Designing a minibinder against the putative N-acetyltransferase YsnE

The target is YsnE, a putative bacterial N-acetyltransferase; the sequence used may be one domain of the protein.

Target sequence: MATVRHIFTEYAQSLNVDLCFQDFEAELQQLPGEYAAPRGALLLAMVDGEVAGCCALRPLDSADSPNASEMKRLYVRPAFRRLGLGRQLAEAILDAARQCGYSCVLLDTLDEMETARALYEDLGFEEIPPYYHNPLPGAHYLKVML

Starting binder, 73 residues: RRRRRIYFVQLVELEHDGRRFEFAIVIERDDDGRIRYEAFYYDERDPNSFEFVGSADDFRVLLAAIRAFIRRR

Folding the sequences together gives this model.
């Protein structure tokens, strides 16, 4: 879990957005937390034995989308970009969600992550109304049916 | 140029009889899109605890091997 805490922290710093540190610090302390098997998943991308990226899956208990899951913390370290890892991580999380038996996967993404939005559209994600209270400005919410 | 090895690791923590077990599941996808899984046990408190549990091309089969590993301990 120390490796996961490191790369999640790097992810948070890369966003150039003040995440709610109280909630984020609690998440780090509780790892694997909501991402624990069998209902969740924590994945690392590896390149020649080095940690290159991460992505995580957790259950999303929502009245609007029963049996749903959420993809979070998709990140590829700058040194390992342009290797297709972002797509591969997202595909691996979708596979994990199917193996857990979820009906769909949801995520949120920010406007400044335009490359990631194109990836999600290629994977079949479609935009939906917000599923969180008080979303960040410029946040978009996507869903794909499995 | 050398081909870079790309693979994925799913980190799994399971509890059995109040005992915590940690596993690393190595996930590799070949050019045909087929997925192979290899599970390793480890104890964060012991850097030499890394131990092969089993491999499979089906995640459920691998989970069964992990559960059997836990029962033997």
């Amino acid at each position: 879990m120390a490796t996961v805490r490191h790369i999640f922290t790097e992810y948070a710093q890369s966003l150039n957005v003040d995440l709610c540190f109280q909630d984020f610090e609690a998440e780090l302390q509780q790892l694997p937390g909501e991402y624990a098997a069998p209902r969740g998943a924590l994945l690392l991308a590896m390149v020649d034995g080095e940690v290159a990226g991460c992505c995580a899956l957790r259950p999303l208990d929502s009245a609007d989308s029963p049996n749903a899951s959420e993809m979070k913390r998709l990140y590829v370290r700058p040194a390992f970009r342009r290797l297709g890892l972002g797509r591969q991580l997202a595909e691996a999380i979708l596979d994990a969600a199917r193996q857990c038996g979820y009906s769909c996967v949801l995520l949120d993404t920010l406007d400044e992550m335009e490359t990631a939005r194109a990836l999600y559209e290629d994977l079949g994600f479609e935009e939906i109304p917000p599923y969180y209270h008080n979303p960040l400005p410029g946040a978009h919410y996507l869903k794909v049916m499995l | 140029r050398r081909r870079r090895r790309i693979y994925f690791v799913q980190l799994v923590e399971l509890e059995h009889d109040g005992r915590r077990f940690e596993f690393a599941i190595v996930i590799e996808r070949d050019d045909d899109g087929r997925i192979r899984y290899e599970a390793f046990y480890y104890d964060e408190r012991d850097p030499n605890s890394f131990e092969f549990v089993g491999s499979a091309d089906d995640f459920r089969v691998l989970l069964a091997a992990i559960r059997a590993f836990i029962r033997r301990r």

The site centres on a hydrophobic target strand, Ala41 to Val47, with neighbouring loops and helices. The binder's first strand pairs with it through backbone hydrogen bonds. All structures and binding outcomes here are computational predictions, and none comes from an assay. Each variant carries substitutions in the binder and is compared with the reference, the best design so far.

1. Variant p.Phe8Tyr/p.Arg29Glu scores far below the starting design. Phe8, in the first strand, lies against target Ala45, Gln88 and Leu89, while Arg29, in the second, has no stable contact. The variant cannot be placed reliably on the target. Burying a hydroxyl in this largely nonpolar patch may be costly, but the charge reversal could also contribute.

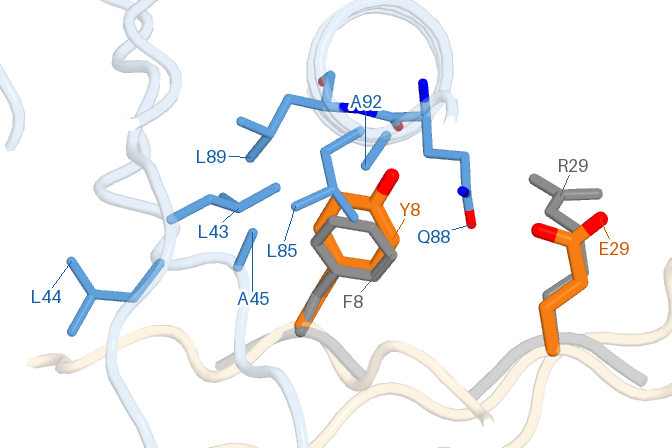
Variant p.Phe8Tyr/p.Arg29Glu laid onto the reference pose near target Ala45, Gln88 and Leu89, with old side chains gray, new ones orange and target residues blue. These views use one predicted model apiece and draw its polar contacts as dashes; the text counts only contacts that most of the models share.

2. Substitution p.Phe8Ile is predicted to improve binding and becomes the reference. Ile8 keeps the ring's partners and adds target Leu43, while binder Ile35 now meets target Asp95. A smaller, β-branched side chain probably fits better between the target's strand and helix, and also favors strand geometry.

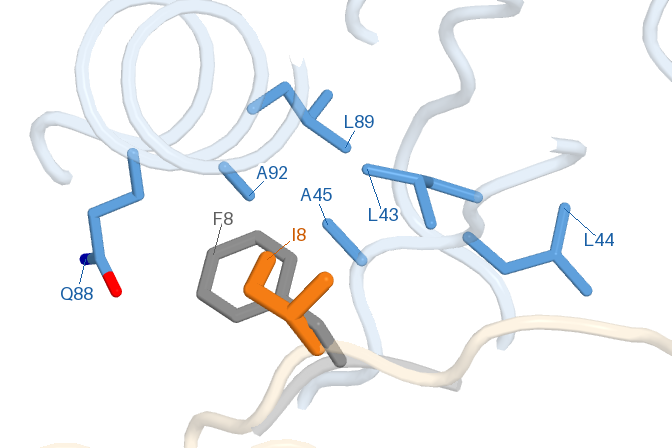
Substitution p.Phe8Ile among target Leu43, Ala45, Gln88 and Leu89.

3. Variant p.Arg5Gly/p.Arg72Ala scores level with the reference and is not kept. In the binder's opening loop, Gly5 preserves the hydrogen bonds to target Asp48, which need only the binder's backbone. Helix position 72 has no lasting contact either way. A new backbone bond from binder Arg3 to target Gly49 brings no evident gain.

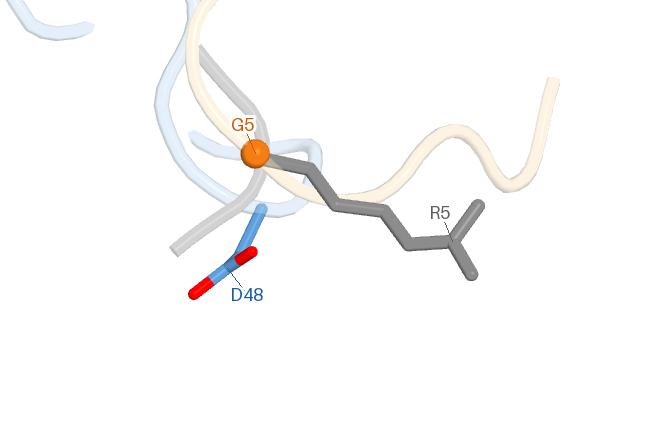
Substitution p.Arg5Gly beside target Asp48.

4. Variant p.Leu11His/p.Glu13Pro is far inferior by the score. In the reference's first strand, Leu11 pairs with the backbone of target Leu42 and rests on Leu44, while Glu13 lies against target Pro32. No dependable pose emerges for the variant. Histidine brings polarity to a hydrophobic surface and proline removes a backbone NH, so either could disrupt the pairing.

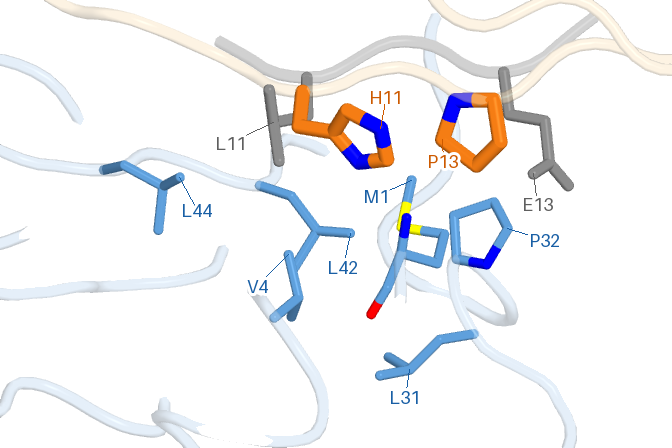
Variant p.Leu11His/p.Glu13Pro laid onto the reference pose near target Pro32, Leu42 and Leu44.

5. Variant p.Glu22Ala/p.Leu63Lys is predicted to impair binding. Second-strand position 22 loses its hydrogen bond to the backbone of target Met1, and helix position 63 no longer grazes target Pro38. Binder Gln10, Val12 and Glu13 also lose their packing against target Ala41, Ala37 and Pro32, although binder Phe59 gains target Gln99. Either substitution might loosen this end of the interface.

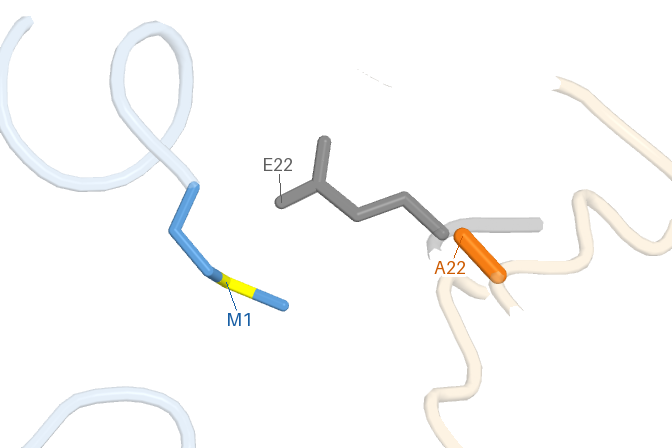
Substitution p.Glu22Ala beside target Met1.

6. On its own, p.Glu22Gly scores below the reference. The hydrogen bond to target Met1 disappears again. Its loss with both alanine and glycine suggests that the glutamate helps hold the target's N-terminus, though glycine may also destabilize the binder's strand.

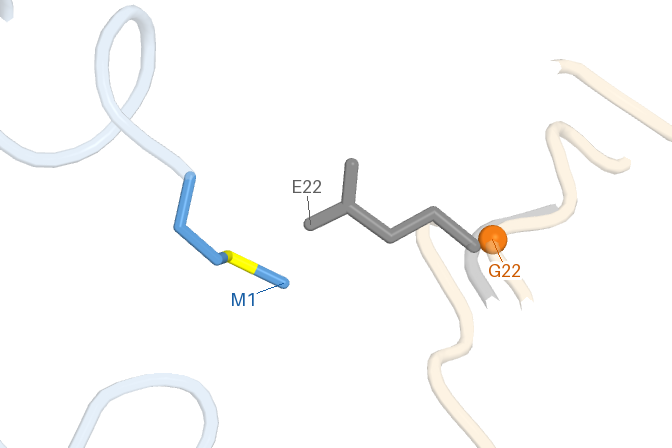
Substitution p.Glu22Gly beside target Met1.

7. Variant p.Arg5Gly/p.Tyr7Pro is inferior by the score. In the first strand, Pro7 retains a backbone bond to target Met46 but loses the ring's packing against it. Gly5 lets go of target Asp48 and only brushes Gln88. Since Gly5 is tolerated in variant 3, proline is the likelier cause, perhaps by distorting the start of the strand.

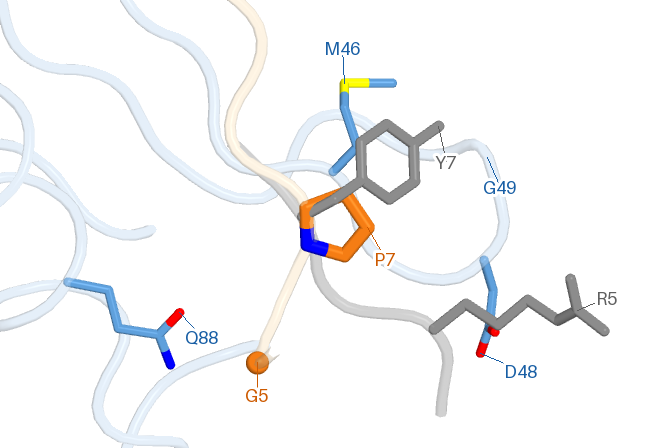
Substitutions p.Arg5Gly/p.Tyr7Pro near target Met46, Asp48, Gly49 and Gln88.

8. With p.Arg5Glu/p.Arg29Tyr, predicted binding is essentially unchanged, and the reference stays. Glu5 keeps the backbone bonds to target Asp48 despite its opposite charge. Arg29 forms a salt bridge with target Asp95 in the current reference, and Tyr29 replaces it with a hydrogen bond, apparently an adequate exchange.

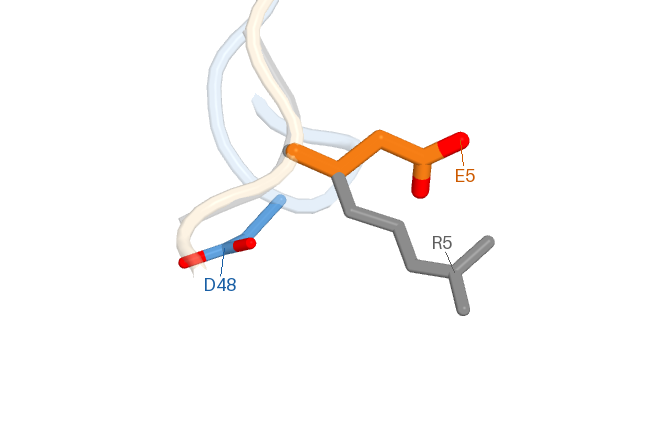
Substitution p.Arg5Glu beside target Asp48.

9. Variant p.Ile6Val/p.Val9Leu roughly ties with the reference and is set aside. Both positions lie in the first strand. Either residue at position 6 only skims target Met46, Val47, Leu85 and Gln88. Leu9 keeps the backbone bond to target Leu44, and its longer side chain reaches target Met46 without evident benefit.

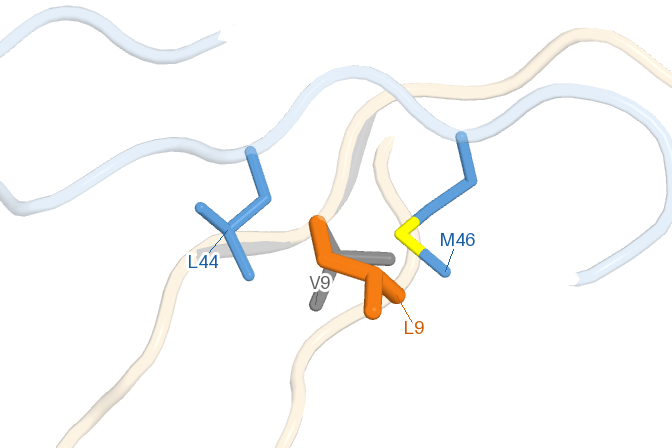
Substitution p.Val9Leu near target Leu44 and Met46.

10. Variant p.Arg5Gly/p.Glu44Pro scores about the same as the reference and is not retained. Gly5 holds target Asp48 as arginine does. Loop position 44 loses its hydrogen bonds to the backbone of target Met1 and Ala2, while binder Arg2 gains one to the backbone of target Asp48. The lost bonds may be dispensable, or the changes may cancel.

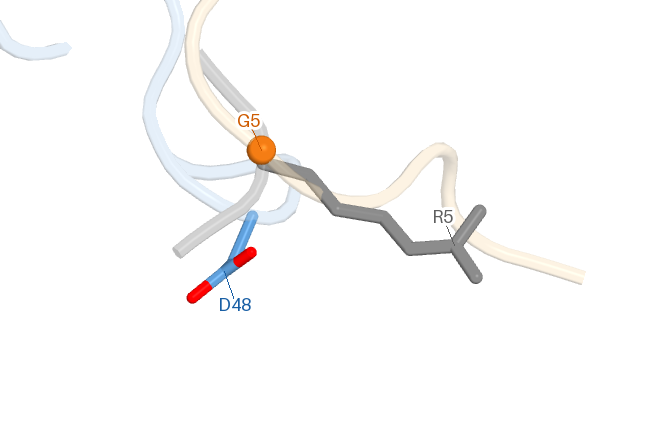
Substitution p.Arg5Gly with target Asp48.

11. Alone, p.Ile6Val makes no appreciable difference to the score, so Ile6 stays. Valine makes the same glancing contacts, suggesting that isoleucine's extra carbon contributes little here.

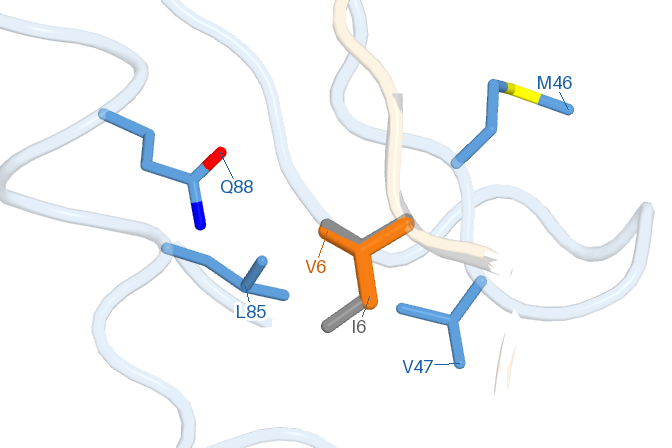
Substitution p.Ile6Val near target Met46, Val47, Leu85 and Gln88.

12. Variant p.Leu11Val/p.Gly54Ala scores above the reference and replaces it. Val11 keeps the backbone bond to target Leu42 and the packing against Leu44, and adds target Met1 and Val4. Position 54, in the fourth strand, has no persistent contact before or after. Compact valine may seat the strand more snugly, but alanine could stabilize the fold, and the effects are not separated.

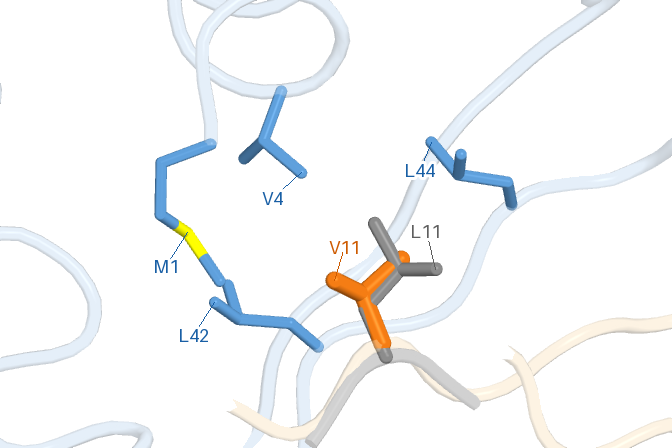
Substitution p.Leu11Val among target Met1, Val4, Leu42 and Leu44.

13. Variant p.Arg1Gly/p.Arg5Gly is superior by the score, and both substitutions are carried forward. Position 1 remains without a stable partner, and Gly5 keeps the bonds to target Asp48. Binder Arg3 gains a backbone bond to target Gly49, while binder Arg4 loses its salt bridge with target Asp48. A more flexible, less charged loop may pair more easily. However, variant 3 gains the same bond without improving, so contacts do not fully explain the result.

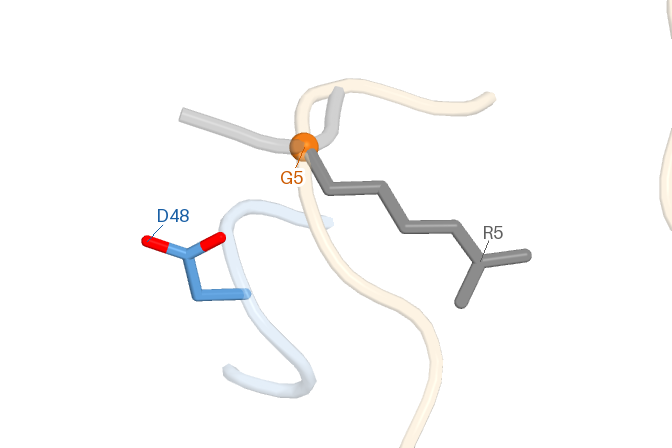
Substitution p.Arg5Gly next to target Asp48.

14. Variant p.Gly1Glu/p.Tyr37Arg is predicted to impair binding severely. Glu1 brushes target Gly49, third-strand position 37 grazes target Gln99 before and after, and binder Gln10 loses its packing against target Ala41. These small changes do not account for so large a drop. Tyr37 might support the binder's own fold, but neither substitution is tested alone.

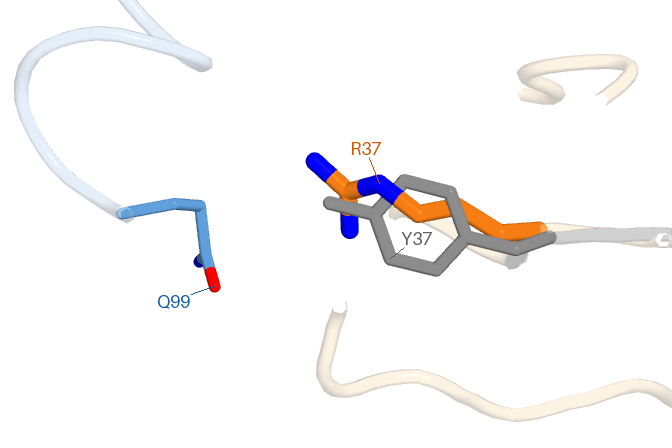
Substitution p.Tyr37Arg beside target Gln99.

15. Variant p.Val9Ile/p.Phe59Leu scores on a par with the reference, which stands. Ile9 keeps valine's contacts and adds packing against target Leu44. In the helix, Leu59 loses the ring's contacts with target Ala37 and Gln99. Binder Val12 also leaves target Ala37, but binder Leu63 now meets it, perhaps compensating.

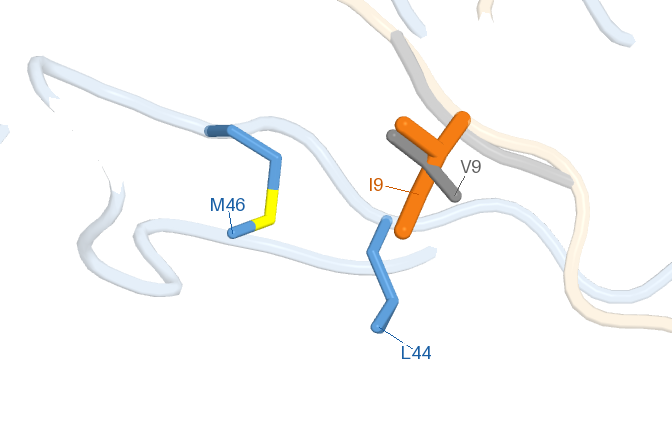
Substitution p.Val9Ile near target Leu44 and Met46.

16. By itself, p.Val9Ile is neutral by the score and is not adopted. The added packing against target Leu44 recurs, so valine appears sufficient. This also suggests that Ile9 is not masking a substantial penalty from Leu59 in variant 15.

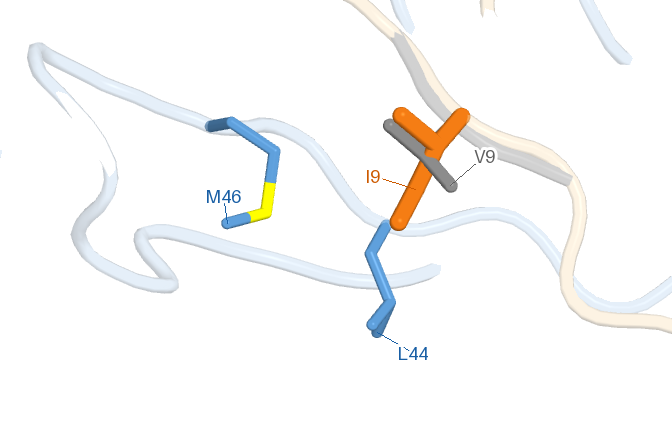
Substitution p.Val9Ile with target Leu44 and Met46.

The best design is variant 13, which carries p.Arg1Gly/p.Arg5Gly/p.Phe8Ile/p.Leu11Val/p.Gly54Ala. It scores far above the start, and its interface is predicted with confidence.

Final sequence: GRRRGIYIVQVVELEHDGRRFEFAIVIERDDDGRIRYEAFYYDERDPNSFEFVASADDFRVLLAAIRAFIRRR

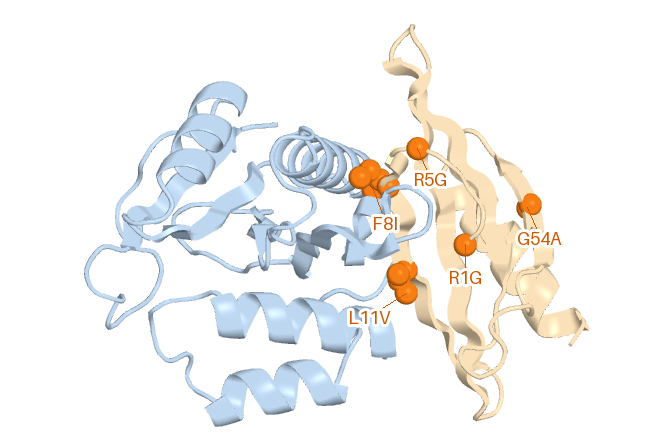
The final complex, with the target pale blue, the binder pale orange and side chains that differ from the start as orange spheres.

The predictions favor a binder strand whose positions 7, 9 and 11 pair with the backbone of target Met46, Leu44 and Leu42, extended by loop contacts to target Asp48 and Gly49. Compact, β-branched hydrophobic side chains suit this strand. Isoleucine at binder position 8 has the clearest support, valine at 11 is favored together with Ala54, and valine suffices at 9. Binder Tyr7 covers target Met46, and binder Glu22 is worth keeping as a hydrogen-bond partner for target Met1.

Binder positions 6 and 9 tolerate similar aliphatic residues. Position 5 works through its backbone and accepts varied side chains, with glycine favored alongside Gly1. The predictions argue against proline in the pairing strand, polar groups at positions 8 and 11, and the combination p.Gly1Glu/p.Tyr37Arg, although each of these warnings rests on paired substitutions.